Scientist: The target is the quinol monooxygenase YgiN from Actinomycetes. Where does our nanobody sit on it?

Target sequence: MVTLGILIRFEAKPDKVAEVESMLRRALQQVRGDASTVAWHALRIGPSSFAVFDAFEDEAGRQAHWDTYSKPLEAAAPDLFAAPPTVDFVDILGAKLPGA

Starting nanobody: DVQLVESGGGLVQAGGSLRLSCAASGFIPNILVEYWGRQAPGKGREWVSGIYVRSGTIAYASSVKGRFTISRDNAKNTLYLQMNNLKPEDTALYYCAKQLFRYSDEEDPGDNEYWGQGTQVTVSS

In silico complex, binder last:
Amino acid sequence: MVTLGILIRFEAKPDKVAEVESMLRRALQQVRGDASTVAWHALRIGPSSFAVFDAFEDEAGRQAHWDTYSKPLEAAAPDLFAAPPTVDFVDILGAKLPGA
Amino acid sequence: DVQLVESGGGLVQAGGSLRLSCAASGFIPNILVEYWGRQAPGKGREWVSGIYVRSGTIAYASSVKGRFTISRDNAKNTLYLQMNNLKPEDTALYYCAKQLFRYSDEEDPGDNEYWGQGTQVTVSS
């Protein structure tokens, strides 16, 4: 049962949209092996606007995910994005997951 | 109440150096990143360099990498930007900012960023 999430939102620079998409595809491959990350969604929400929504069962899983996966994004962020990505640590009020 | 105050801007010839300071009053919890941004006349804001507090990661935009150095003095609660080999295209209003992790269980979402007023840097040819 997921109870906690991370919502990350970011605006790619116009000439970096394809690079941001590539980065998100690579991040998916890394996250696939992480059982504590119960759900992970990379979203295009506009022509250069993106979000990632992740879901966890507890705070330990959420913090471990952030500590493991944030550094490559942090290092690349000034070249990829118009401003630092926003990071919301959220409560999940309800979820419907496959196989429940 | 938290204020960020930039200083150290001015007029400098191309190739010159300046050191910007950003002094913070008060304690700000849950900082994600402390950073310098800039805005040139008639252009949008861009961020230049940041320090991610939790990881210690230091990041630079490619346009300033190798010329600018960000650093922090924790005892003085002050963020610095050493700018070397300045170019006319570096002319801008430079501002410091702190962006926070935001938690949805807080009473009010409020601002997730604090900003200074900025200090002008002008690089003449």
């Amino acid at each position: 049962m997921v109870t906690l999430g991370i919502l990350i939102r970011f605006e790619a620079k116009p000439d970096k949209v394809a690079e941001v998409e590539s980065m998100l595809r690579r991040a998916l491959q890394q996250v696939r092996g992480d059982a504590s990350t119960v759900a992970w969604h990379a979203l295009r929400i506009g022509p250069s606007s993106f979000a990632v929504f992740d879901a966890f069962e507890d705070e330990a899983g959420r913090q471990a995910h952030w500590d493991t996966y944030s550094k490559p994004l942090e290092a690349a962020a000034p070249d990829l994005f118009a401003a630092p990505p926003t990071v919301d640590f959220v409560d999940i009020l309800g979820a419907k997951l496959p196989g429940a | 109440d938290v204020q960020l105050v930039e200083s150290g801007g001015g007029l400098v010839q191309a190739g010159g150096s300046l050191r910007l300071s950003c002094a913070a009053s008060g304690f700000i919890p849950n900082i994600l990143v402390e950073y310098w941004g800039r805005q040139a006349p008639g252009k949008g804001r861009e961020w230049v360099s940041g320090i991610y507090v939790r990881s210690g990661t230091i990041a630079y935009a490619s346009s300033v990498k190798g010329r600018f150095t960000i650093s922090r003095d924790n005892a003085k609660n002050t963020l610095y930007l050493q700018m070397n080999n300045l170019k006319p295209e570096d002319t801008a209003l430079y501002y410091c900012a702190k962006q926070l992790f935001r938690y949805s269980d807080e009473e009010d979402p409020g601002d997730n960023e604090y900003w200074g007023q900025g200090t002008q840097v002008t690089v003449s040819s």

Colleague: It covers a helical stretch, target R62 to D79, the loop around P84, and the strand from T86 to D91. Numbering is sequential along each chain, not an antibody scheme. All structures and outcomes here are computed, not measured, so real binding may differ.

Scientist: What does R54F/L100F do? In CDR2, R54 hydrogen-bonds to target Q63 and forms a salt bridge with D67, while L100 in CDR3 grazes target V87.

Colleague: The pair is expected to hurt. F54 finds no stable partner, and F100 stays marginal. A bulky ring may suit that polar patch poorly, but either mutation could be responsible.

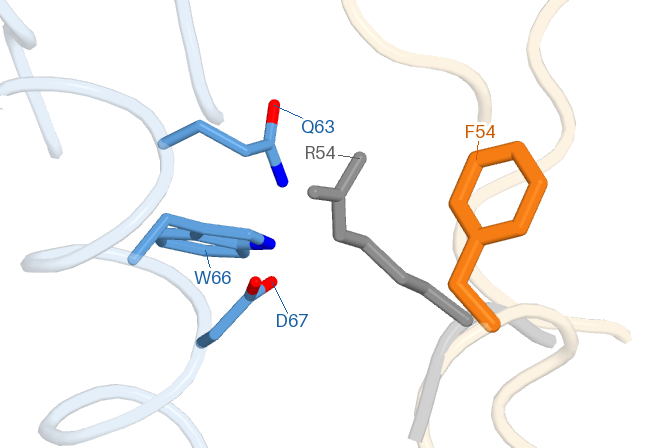
R54F near Q63, W66 and D67, with the old side chain gray, the new one orange and target residues blue. The close-ups each come from a single predicted structure, whose polar contacts are dashed; only those that persist from model to model count as bonds in the text.

Scientist: And L32M/Y52H? L32 in CDR1 rests against target W66 and V87, and Y52 in CDR2 against target E74.

Colleague: That mutant is predicted to bind far worse. It has no reliable placement on the target, so contacts cannot explain why.

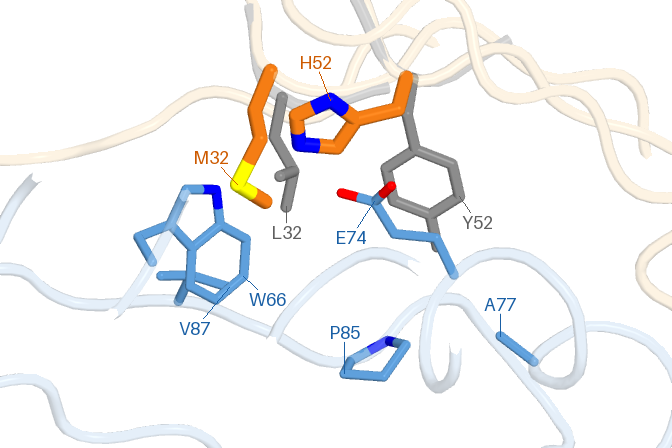
L32M/Y52H overlaid on the earlier pose, near target W66, E74 and V87.

Scientist: What about Y52R alone, replacing the ring that lies against target E74?

Colleague: It is expected to hurt greatly, and the pose becomes uncertain. Arginine looks like a partner for glutamate, but this spot may need a flat ring's packing more than an opposite charge.

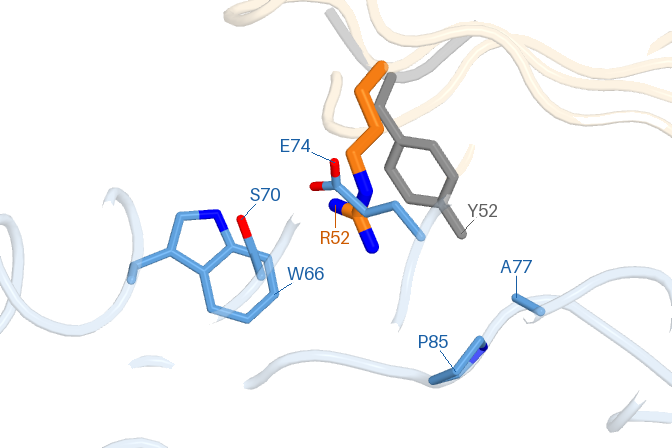
Y52R overlaid on the earlier pose, near target W66, S70 and E74.

Scientist: N112 in CDR3 only brushes target T86. How does N112Y fare?

Colleague: It is predicted to bind better and replaces the starting sequence as the working design. Y112 lies against target T86 and D88 and hydrogen-bonds to R9 and D88. Tyrosine's longer reach, with a ring and a hydroxyl, probably outweighs the contacts lost elsewhere, including F101's with target W66.

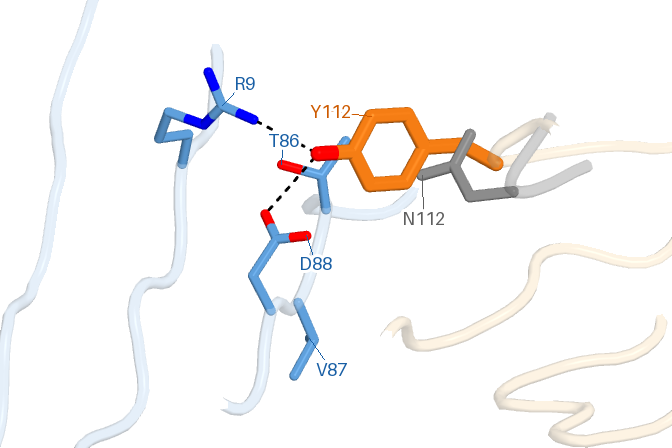
N112Y beside target R9, T86 and D88.

Scientist: On that background, what of Y52F/R54S? Y52 meets target E74, and R54 pairs with target Q63 and D67.

Colleague: Predicted binding is about the same, so neither is kept. F52 still covers target E74, while S54 makes no lasting contact. Both the tyrosine hydroxyl and the salt bridge seem dispensable, unless the effects cancel.

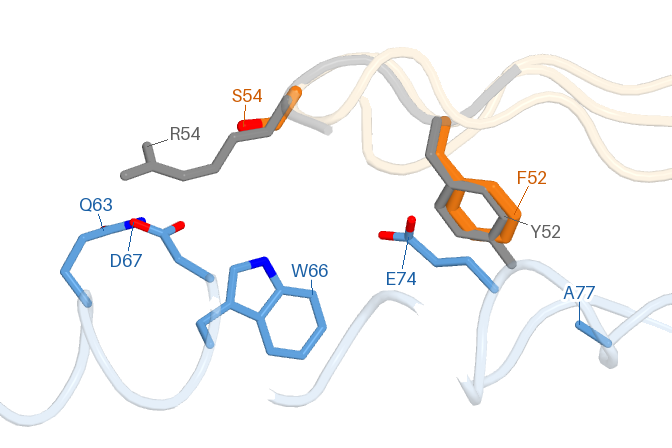
Y52F/R54S with target Q63, D67 and E74.

Scientist: And Y52R with Y112 in place, again changing the ring against target E74?

Colleague: It is predicted to bind far worse here too, with no dependable pose. The added CDR3 contacts apparently cannot compensate.

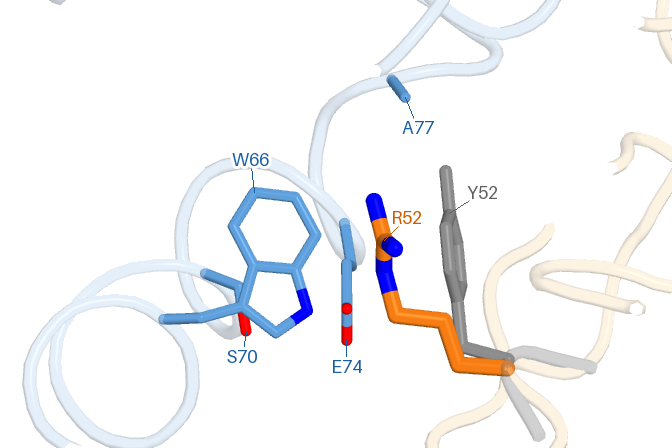
Y52R superimposed on the earlier pose, beside target S70, E74 and A77.

Scientist: Y103 in CDR3 leans on target F89. What happens with Y103I?

Colleague: This is expected to hurt. I103 hardly reaches target F89, and the binder's F101 and S104 lose their packing on that strand. R54's salt bridge goes too. The broad ring probably helps seat its neighbours.

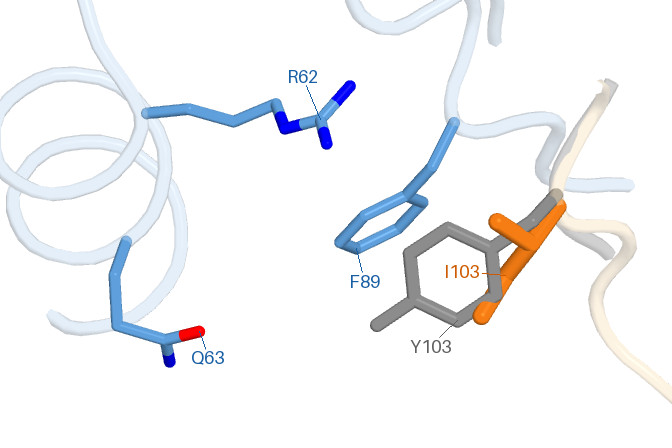
Y103I near target R62, Q63 and F89.

Scientist: How about Y35R in CDR1, where tyrosine touches target P84?

Colleague: The mutant is predicted to bind worse. R35 still touches that proline, so the contacts don't explain it. A charge beside this nonpolar loop may be costly.

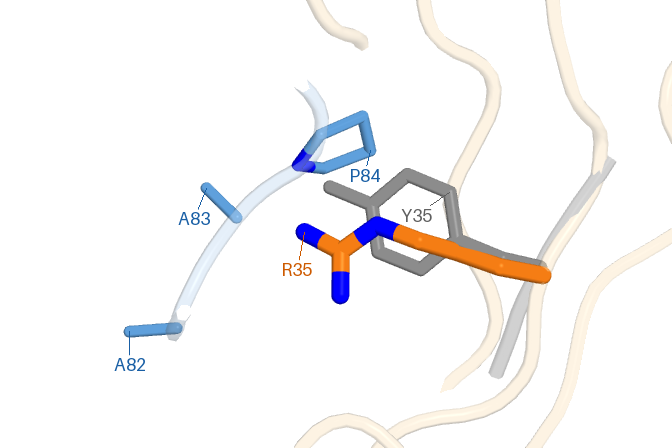
Y35R beside target A82, A83 and P84.

Scientist: Take V33Y/Y52V/S104A. V33 contacts target P84 and Y52 target E74. S104 sits against target V90 and hydrogen-bonds to the backbone of F89 and D91.

Colleague: Together they are expected to hurt badly, leaving no trustworthy pose. Losing the ring at binder position 52 is a plausible cause, though the other mutations may contribute.

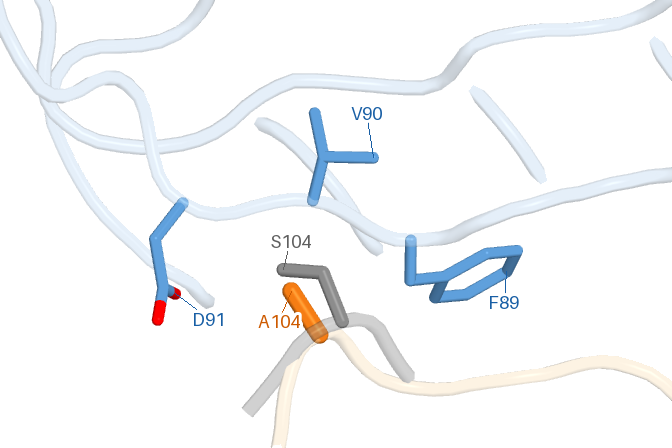
S104A with target F89, V90 and D91.

Scientist: What about Y52F/F101I/E107P? Y52 rests on target E74, F101 on target V87 and F89, and E107 in CDR3 has no regular partner.

Colleague: This is predicted to bind better and becomes the working design. F52 retains its contact, and I101 adds target W66 to V87 and F89, although binder L32 loses V87. P107 stays off the target. Isoleucine may fit the hydrophobic patch more neatly, or proline may stiffen the loop, but the credit can't be divided.

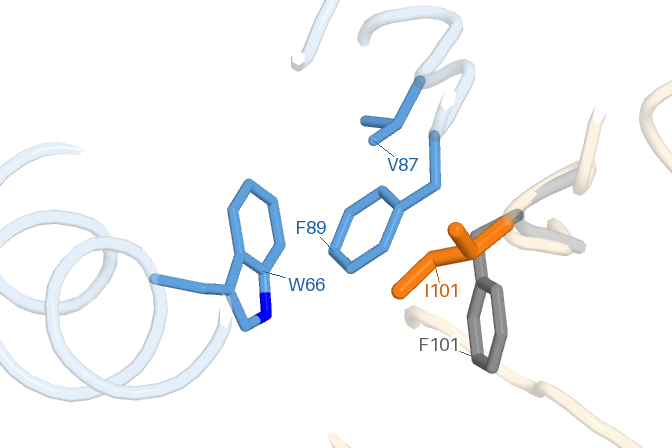
F101I among target W66, V87 and F89.

Scientist: And R54F/S55G/S104D? R54 engages target Q63 and D67, S55 hydrogen-bonds to target E74, and S104 runs along target F89 to D91.

Colleague: The combination is predicted to bind far worse. F54 and G55 give up those polar bonds. D104 keeps serine's contacts but brings negative charge near target D91. Repulsion and lost bonds may add up.

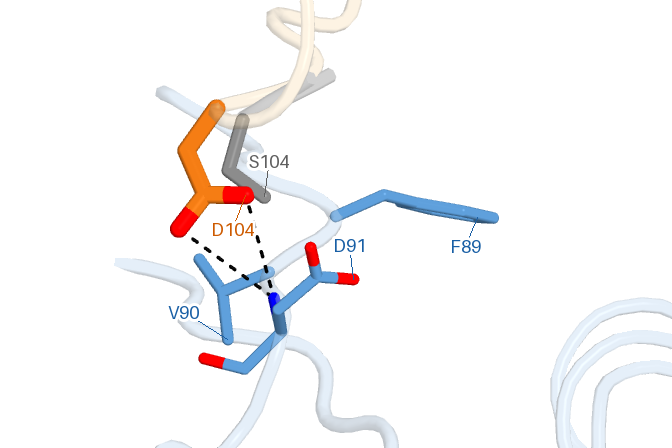
S104D beside target F89, V90 and D91.

Scientist: P109 in CDR3 has no consistent target contact. What does P109R do?

Colleague: It is expected to make little difference and isn't kept. R109 also stays clear of the target, which may be why, though framework W47 loses a backbone hydrogen bond to target A82.

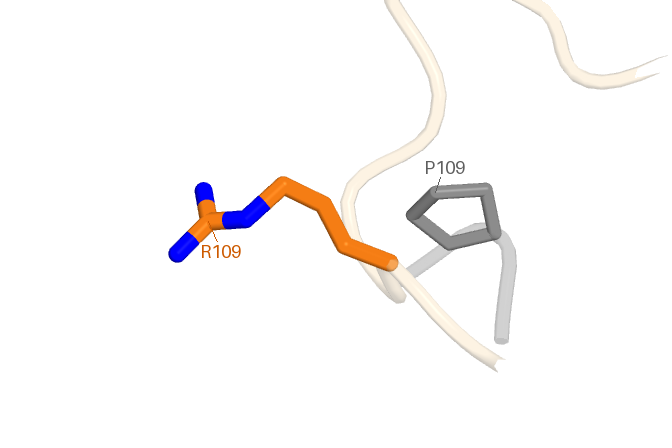
P109R, with no target residue near enough to draw.

Scientist: What if Y35N replaces the ring against target P84?

Colleague: Predicted binding holds level, and Y35 stays. N35 only skims the proline, and W47 loses some contacts, but F52 picks up target A77 and P84, perhaps compensating. So Y35R's trouble may be arginine itself more than the missing ring.

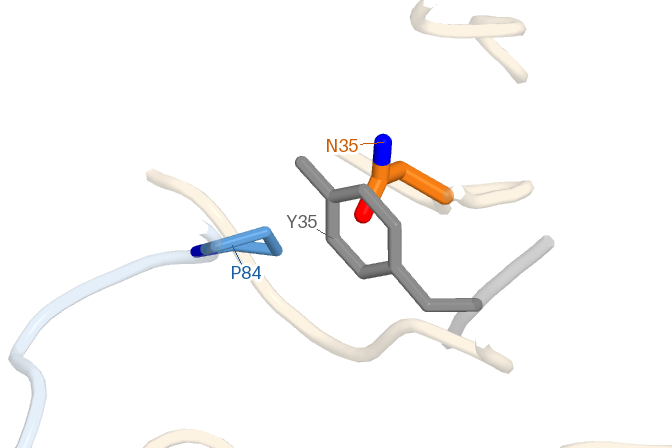
Y35N next to target P84.

Scientist: T57 in CDR2 both touches and hydrogen-bonds to target E74. How does T57I compare?

Colleague: It is predicted to bind about equally, so it isn't carried forward. I57 lies against target K71 and E74, while I101 slips off target W66. New packing may offset the lost hydrogen bond.

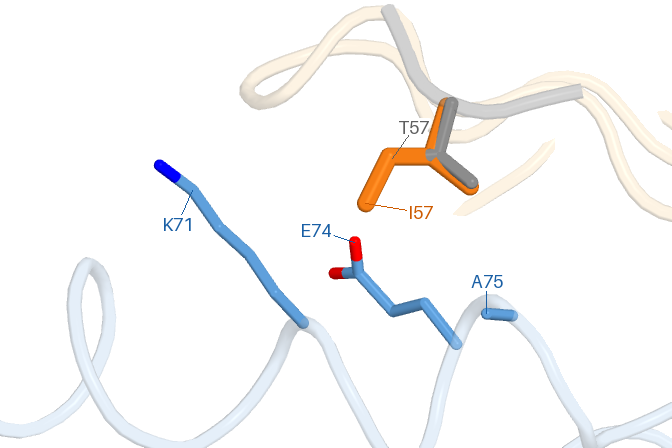
T57I near target K71, E74 and A75.

Scientist: And L32F/D111P? L32 now contacts just target W66, and D111 in CDR3 has no settled partner.

Colleague: The pair is expected to help, and both join the working design. F32 spans target W66, P85 and V87, P111 remains out of contact, and R54 loses its bond to target Q63. The larger ring plausibly fills the patch better, though proline could contribute by shaping CDR3.

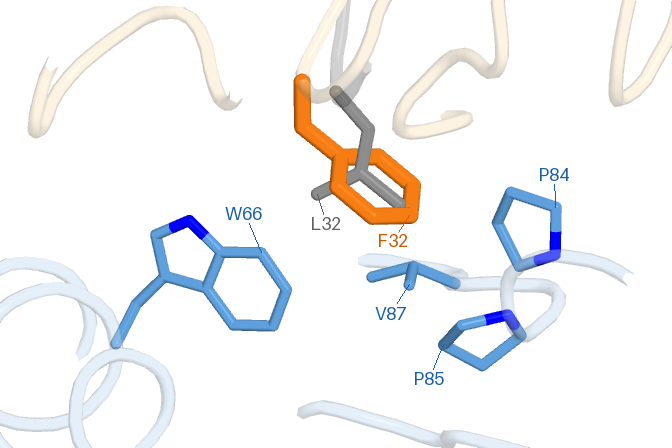
L32F with target W66, P85 and V87.

Scientist: Consider F52H/Q99V/R102W. F52 lies on target E74, Q99 touches target P84 and bonds to P85's backbone, and R102 pairs backbone to backbone with target V87 and F89.

Colleague: That is expected to hurt severely, with no clear pose to inspect. Both mutants carrying H52 fare poorly, hinting that a small polar ring is inadequate, but neither isolates it.

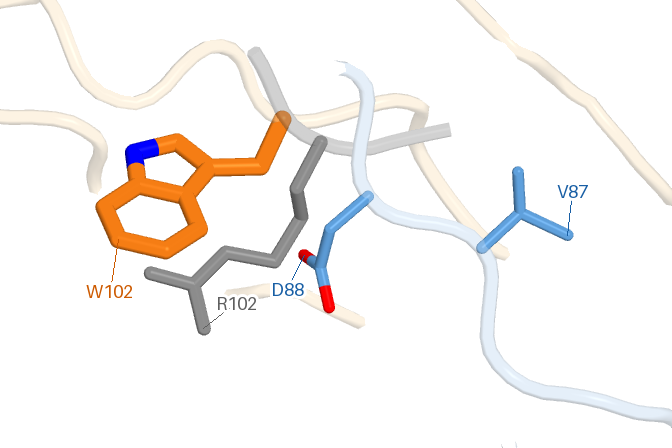
R102W near target V87 and D88.

Scientist: I101 nestles among target W66, V87 and F89. What about I101W?

Colleague: It is predicted to bind worse. W101 meets the same residues, and R54 regains target Q63, so the contacts offer no explanation. Tryptophan may be too bulky to fit comfortably.

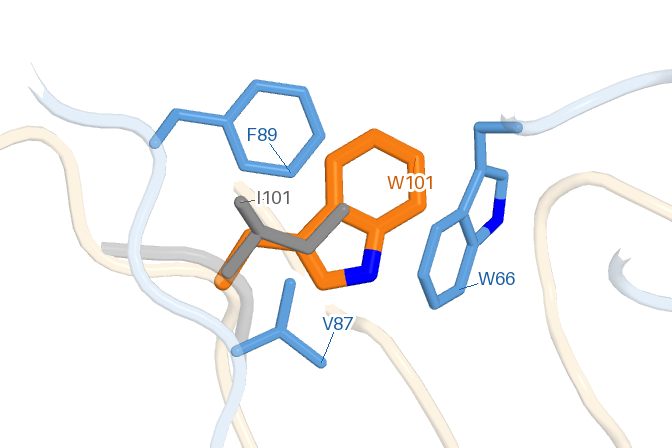
I101W among target W66, V87 and F89.

Scientist: And T57N, given threonine's packing and hydrogen bond with target E74?

Colleague: It is expected to be roughly neutral, so T57 remains. N57 keeps the bond without the packing, and R54 recovers target Q63. Alongside T57I, this suggests a tolerant position.

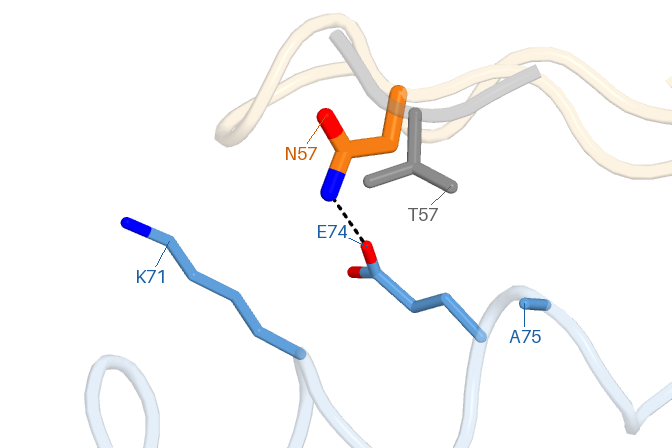
T57N beside target K71, E74 and A75.

Scientist: Which design comes out best overall?

Colleague: The one carrying L32F/Y52F/F101I/E107P/D111P/N112Y. It is predicted to bind far better than the start, with a confidently modelled interface.

Final nanobody: DVQLVESGGGLVQAGGSLRLSCAASGFIPNIFVEYWGRQAPGKGREWVSGIFVRSGTIAYASSVKGRFTISRDNAKNTLYLQMNNLKPEDTALYYCAKQLIRYSDEPDPGPYEYWGQGTQVTVSS

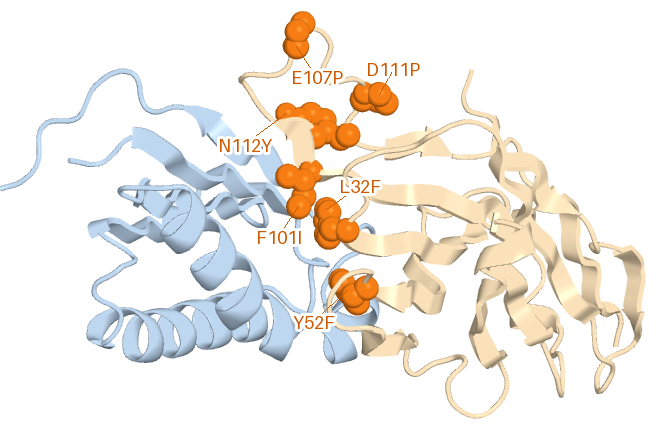
The whole final complex, with the target pale blue, the binder pale orange and side chains differing from the start as orange spheres.

Scientist: So what does this target want from a binder?

Colleague: The predictions favor a CDR3 that pairs with the target strand through the backbone of R102 and S104, with an aromatic Y103 on target F89 and Y112 reaching target R9 and D88. They favor fitted hydrophobic side chains, F32 and I101, over target W66 and V87, though each arrives with a CDR3 proline that may share the credit. Binder position 52 seems to need tyrosine or phenylalanine against target E74, while framework W47 covers the loop around target P84. Position 57 is forgiving.

On the binder, the predictions argue against arginine at 35 or 52, tryptophan at 101 and isoleucine at 103. Less certainly, they disfavor phenylalanine at 54 and an acid at 104, next to target D91.